Interviewer: How does a nanobody grip a patch of aromatic and aliphatic side chains interspersed with charged and polar ones? That is the problem at this site on a DUF3576 domain-containing protein from Alphaproteobacteria.

The target sequence is: MLGSGPRATAPDAGIGVNAFLWRASLDTLSFMPLEQIDPFGGVIITDWYANPEAPEERFKATVYVLDSRLRADALSVQLFRQARNPSTGDWTDVVVDQGTRIQVENAILTRARQMRISQLPGS

The starting nanobody is: QLQLVESGGGLVQAGGSMRLSCAASGSINFYTMGWHRQAPGKQRELVAAIFLAATDYDDSVKGRFTISRDNTKNTVYLQMNSLKVEDTAVYYCARKSIFDDEYSYWGQGTQVTVSS

Here is the predicted structure of the unmutated complex.
């Protein structure tokens, strides 16, 4: 007998991570193709994304929501960047500075705080 | 080729408000969008920047200017309130990768003139 898992996973009732960080992460990454979404584990993994006007570079992100509190240390973002090697046609990793990762984390955190402030009926 | 087209500039009285728009012909996702301004005989200066939900402002405009974006239209806005004569300048929209230190695409600019 299977449990009631799918119906037991209501977003507000079943998630052990901060709801604003979770929603802000999804909103922020929504322009990218999503590979895996685990709301219980607090994990979002994108597929590779390339801007149409710069197809020789691509980006991938993994977001972990680690805590139920709306805090910067409850959010971990990993960014991956690749460029196409013109000699082989293969994708090669390009270093992503720590400052760039922090910019994305701060953007998600800012969005989460905005969502918290604007949470009113009908807003 | 990415194109940035500014609009919304014009003449306004001191204390008034104006909204600038910057329409991008391509994606603005994972790019920092910035409004810069250049007064006659002066260097171009960053006024406001936006990346995703994060914003940053020059101290001279904090509390008066608001940058925002609409990803469905690939458009960035600058709402300018409580305008002062010293805000008179050509306003430029620009884009840079968050991986780069310099803006690499620029619009042609829109004139904002604040009369006393």

Designer: All structures and outcomes here come from computation, not measurement. Numbering runs sequentially along each chain, without an antibody scheme. Each mutant is built on the current lead, initially the starting nanobody, and its mutations carry forward only if it takes over.

Interviewer: If the binder acquires S27T and A53Y, which way does binding move?

Designer: Downward, by prediction. Originally, binder Ser27 in CDR1 makes a backbone hydrogen bond to target Glu53, and Ala53 in CDR2 rests against target Thr110 and Arg111. The mutant cannot be placed reliably, and neither mutation can be singled out.

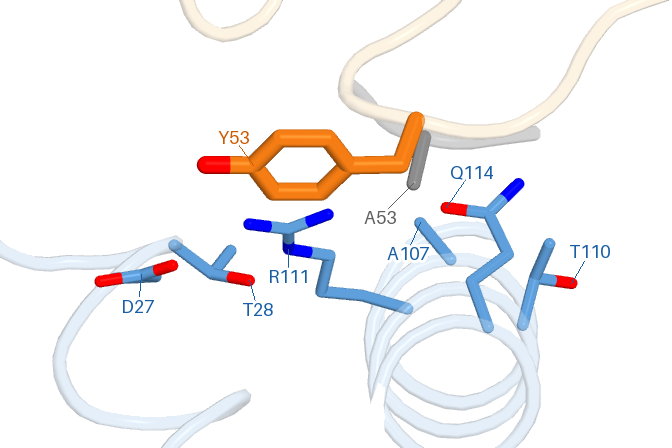
A53Y near target Thr110, Arg111 and Gln114, with the old side chain gray, the new one orange and target residues blue. Throughout, dashed lines are the polar contacts of just the one model drawn; some don't hold up in repeat predictions, and the text doesn't count them.

Interviewer: Is the A54P mutant a stronger or weaker binder?

Designer: Much weaker, as modelled. Binder Ala54 touches Ala107 on a target helix, whereas the mutant has no dependable binding mode. Proline may restrict the CDR2 backbone unfavorably.

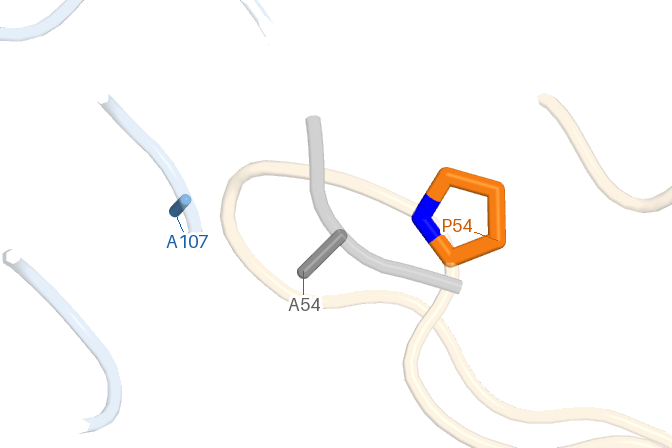
A54P laid onto the earlier pose, beside target Ala107.

Interviewer: What is the expected effect of L52F?

Designer: It is expected to enhance binding. Leu52 in CDR2 lies against target Thr28 and Ala107. Phenylalanine keeps both and reaches target Phe31, plausibly adding favorable packing between rings. This becomes the current lead.

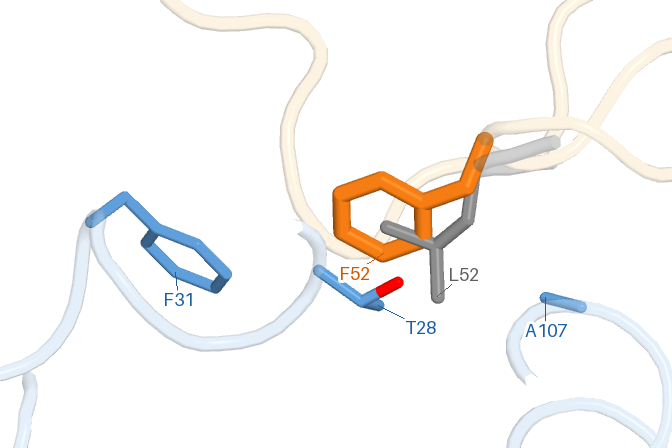
L52F with target Thr28, Phe31 and Ala107.

Interviewer: Tighter or looser after F99Y?

Designer: Far looser, in the prediction. Phe99 in CDR3 sits among target Phe59, Arg81, Val96 and Thr100, but the mutant's placement is uncertain. The added hydroxyl may be costly to bury there.

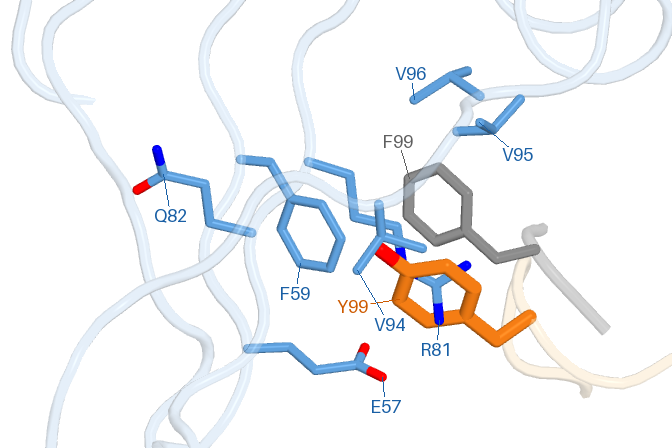
F99Y laid onto the earlier pose, near target Phe59, Arg81 and Val96.

Interviewer: Judge T32V with F52L: does binding drop?

Designer: Yes, predicted binding drops. Binder position 32 only grazes target Gln103, as threonine or valine. Returning to Leu52 gives up the contact with target Phe31, which probably contributes, given leucine's earlier showing.

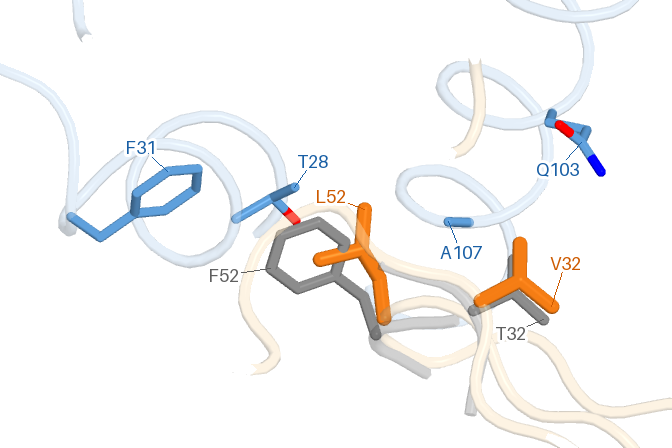
F52L and T32V with target Thr28, Phe31, Gln103 and Ala107.

Interviewer: Do F52A and F99D together reduce affinity?

Designer: Yes, computed affinity falls sharply, and no convincing complex emerges. The binder loses the ring facing target Phe31 and the ring facing target Phe59. Aspartate may also bring charge into a largely nonpolar spot, despite target Arg81, but the mutations' effects are not separable.

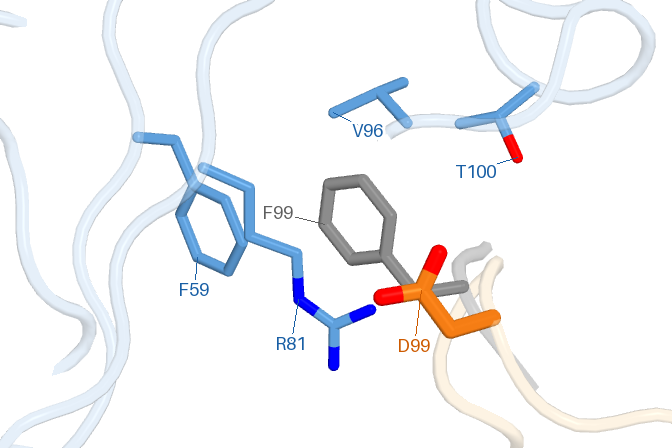
F99D laid onto the earlier pose, among target Phe59, Arg81, Val96 and Thr100.

Interviewer: Suppose the current lead gains N29M and T32Q. Where does binding go?

Designer: Steeply downward, by prediction. In the lead, binder Asn29 leans on target Phe31 and binder Thr32 skims target Gln103. With no trustworthy arrangement for the mutant, the contacts leave the cause open.

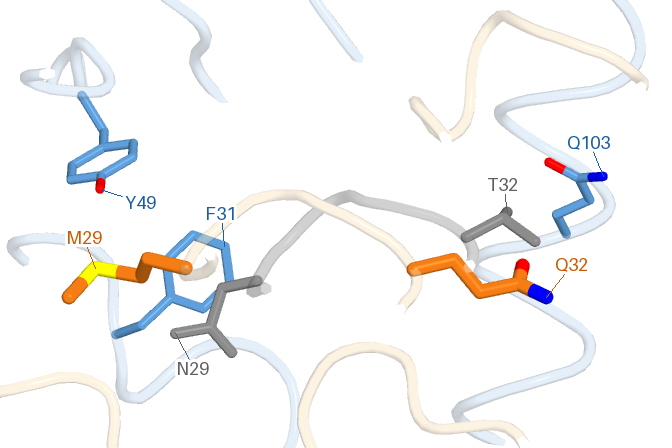
N29M and T32Q with target Phe31, Tyr49 and Gln103.

Interviewer: Is A53R stronger or weaker than the current lead?

Designer: Far weaker, as computed. Binder Ala53 nestles against target Arg111, and the mutant has no clear docking position. A long, positive side chain could crowd that arginine or repel it.

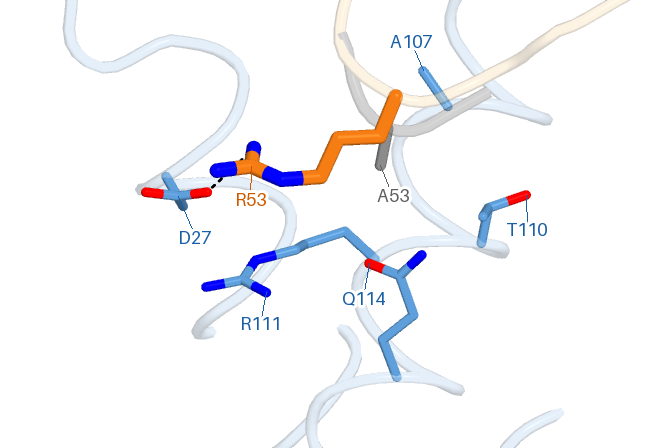
A53R near target Asp27, Arg111 and Gln114.

Interviewer: What should F99W do to binding?

Designer: It is expected to improve it. Tryptophan retains the contacts with target Phe59, Arg81, Val96 and Thr100 and extends to target Leu79. Its broader ring seems to fill this hollow between strands and helix better. The current lead now carries L52F and F99W.

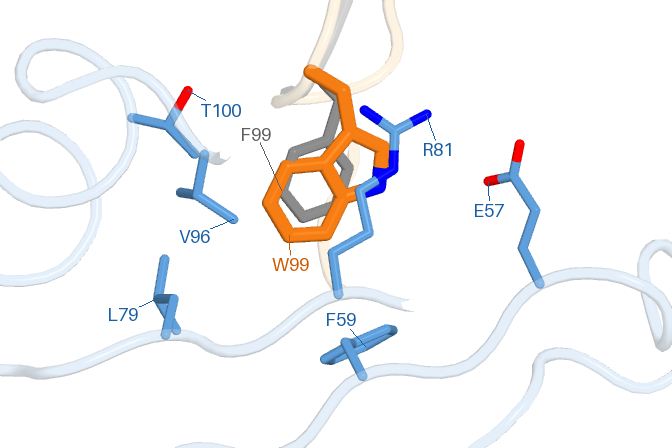
F99W among target Phe59, Leu79, Arg81, Val96 and Thr100.

Interviewer: Tighter or looser with F51Y?

Designer: Much looser, the prediction says. Binder Phe51 lies along target Gln103, Val104 and Ala107, while the mutant cannot be positioned with confidence. Perhaps the hydroxyl lacks room or a hydrogen-bond partner on that helix face.

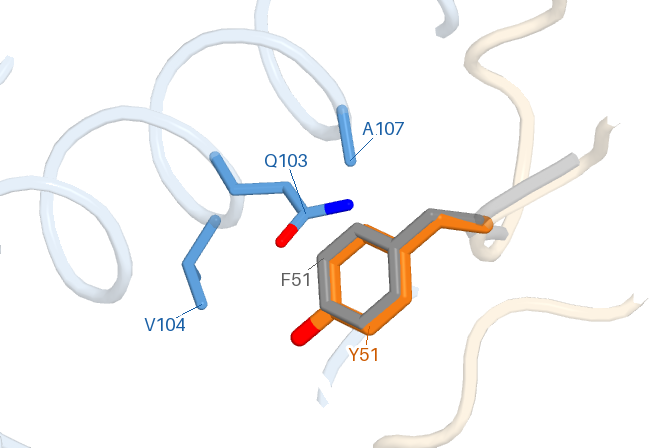
F51Y beside target Gln103, Val104 and Ala107.

Interviewer: Take S27V with T32D: does binding drop?

Designer: Yes, modelled binding drops heavily. Binder Val27 loses serine's backbone hydrogen bond to target Glu53 and only brushes that loop. Binder Asp32 gains a hydrogen bond to target Gln103, so a new bond does not guarantee a better design.

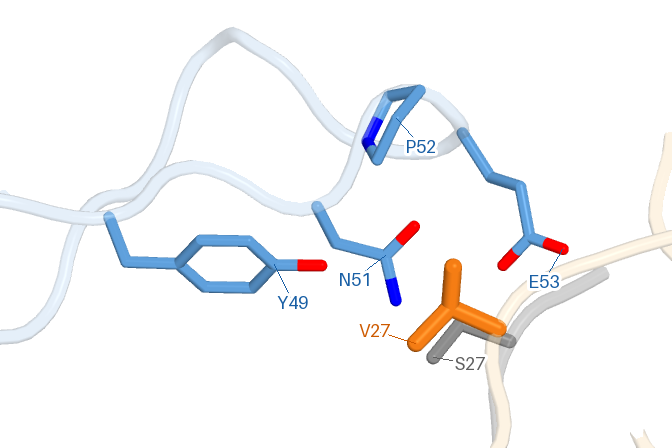
S27V with target Tyr49, Asn51, Pro52 and Glu53.

Interviewer: Does R95Y with W99Y reduce affinity?

Designer: Yes, predicted affinity decreases greatly. Binder Arg95 forms a salt bridge with target Glu53, whereas Tyr95 finds no lasting partner. Binder Tyr99 stays in the hollow but misses target Leu79. CDR1 changes too: its Phe30 trades target Leu79 and Val104 for Met32, and its Tyr31 loses a hydrogen bond to target Asn51. Both mutations may contribute.

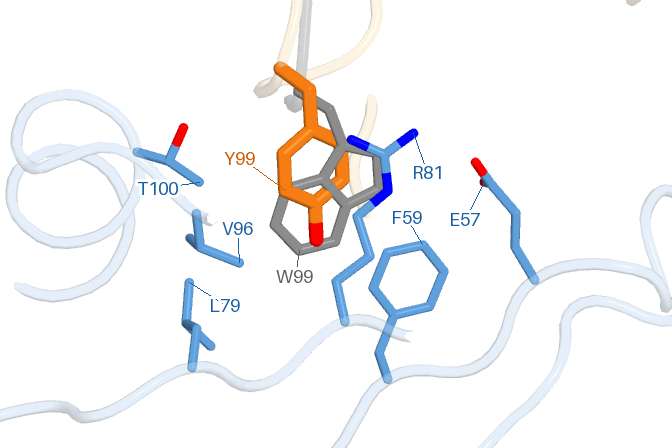
W99Y among target Phe59, Leu79, Arg81 and Val96.

Interviewer: If the lead takes F51W and F52W, which way does binding move?

Designer: Far downward, as modelled, and the binder sits differently. Its residue 51 leaves target Gln103 and Val104 for Met1 and Thr28, while its residue 52 moves toward target Phe59 and Leu79. The enlarged rings may not fit the original arrangement together.

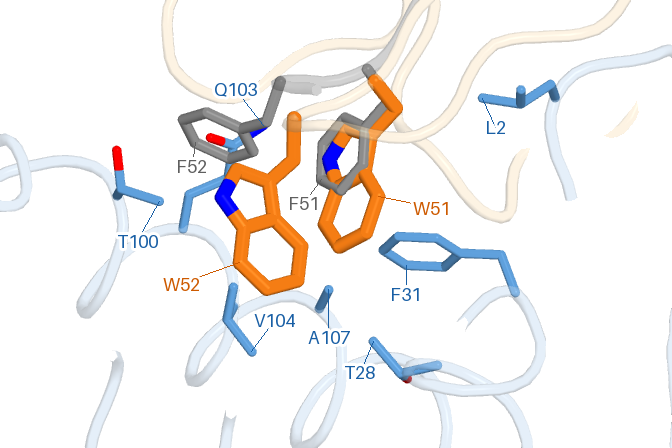
F51W and F52W, with the old binder laid onto the new pose, near target Thr28, Phe31, Val104 and Ala107.

Interviewer: Is the mutant with I28L and F30M stronger or weaker?

Designer: Stronger, by prediction. Binder residue 28 has no stable target contact either way. Binder Phe30 touches target Leu29, Phe31, Phe59, Leu79 and Val104, while methionine keeps only Phe59 and Val104, so contacts do not explain the gain. A flexible side chain might fit more comfortably, or leucine might help shape the loop. Both mutations join the current lead.

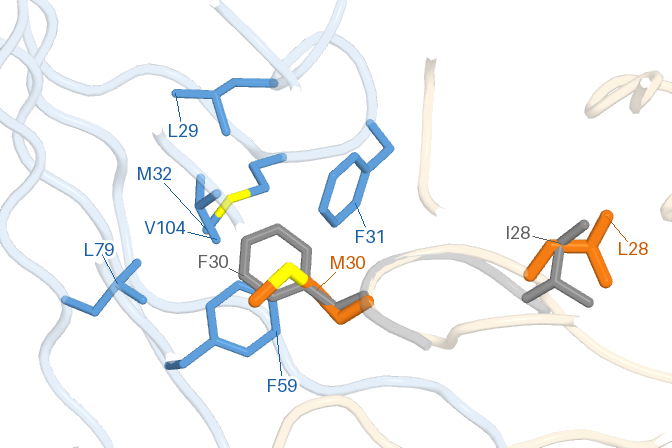
F30M and I28L with target Phe31, Phe59, Leu79 and Val104.

Interviewer: What effect is expected from M30V?

Designer: It is expected to diminish binding. Valine keeps target Phe59 but exchanges Val104 for Phe31. Binder Ile98 also loses target Gln103, and binder Trp99 loses target Leu79, suggesting that a short, branched residue here disturbs how CDR3 settles.

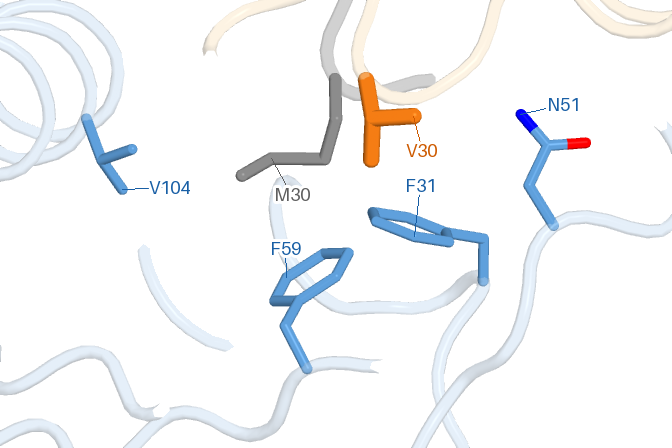
M30V with target Phe31, Phe59 and Val104.

Interviewer: Tighter or looser after N29G and F52L?

Designer: Far looser, as computed. Both withdraw from target Phe31: binder Gly29 hardly reaches it, and binder Leu52 retains only target Thr28 and Ala107. Uncovering that ring is a plausible cause, though glycine could also loosen CDR1.

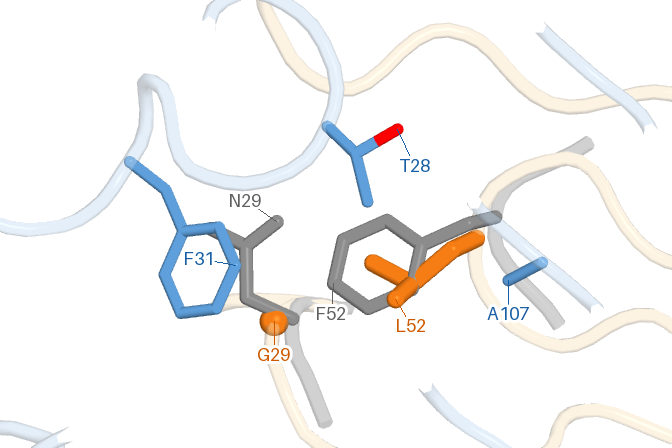
F52L and N29G with target Thr28, Phe31 and Ala107.

Interviewer: Consider W99P: does binding drop?

Designer: Yes, predicted binding plunges, and no credible pose remains. Proline cannot span target Phe59, Leu79 and Val96 as tryptophan does, and may distort CDR3.

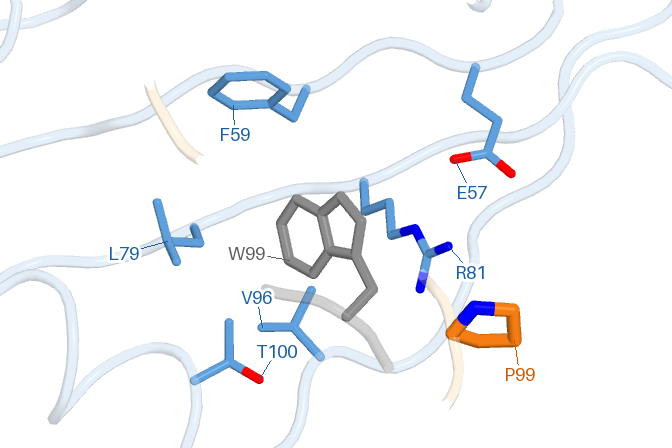
W99P laid onto the earlier pose, among target Phe59, Leu79, Arg81 and Val96.

Interviewer: Does S27K reduce affinity?

Designer: Yes, modelled affinity decreases. The backbone hydrogen bond to target Glu53 disappears, and lysine merely skirts target Tyr49 and Glu53 despite its complementary charge. Small serine may let the backbone approach properly.

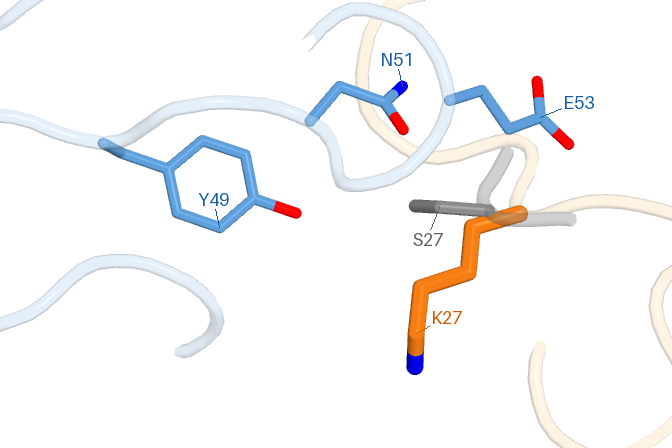
S27K with target Tyr49, Asn51 and Glu53.

Interviewer: Which design comes out best overall?

Designer: The one carrying I28L, F30M, L52F and F99W. It is predicted to bind far better than the start, with moderate confidence in its interface.

Its sequence is: QLQLVESGGGLVQAGGSMRLSCAASGSLNMYTMGWHRQAPGKQRELVAAIFFAATDYDDSVKGRFTISRDNTKNTVYLQMNSLKVEDTAVYYCARKSIWDDEYSYWGQGTQVTVSS

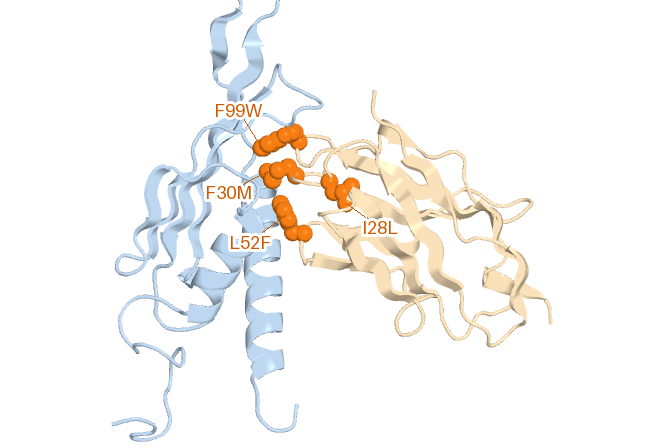
The final complex, with the target pale blue, the binder pale orange and the side chains changed by I28L, F30M, L52F and F99W as orange spheres.

Interviewer: What does this target want from a binder?

Designer: The predictions favor hydrophobic side chains sized to each spot. Binder Trp99 fills the hollow around target Phe59 and Leu79, binder Phe52 reaches target Phe31, and binder Phe51 covers the helix at target Val104. Methionine at binder position 30, adopted together with Leu28, does better than valine.

Around that core, they favor keeping binder Ser27 and Arg95 for their bonds to target Glu53, binder Asn29 against target Phe31, and small alanines at binder positions 53 and 54. They disfavor tyrosine at 51 or 99, proline at 54 or 99, arginine and perhaps other bulky residues at 53, and paired tryptophans at 51 and 52. A larger ring appears useful where it reaches a new hydrophobic neighbor while preserving the contacts already there.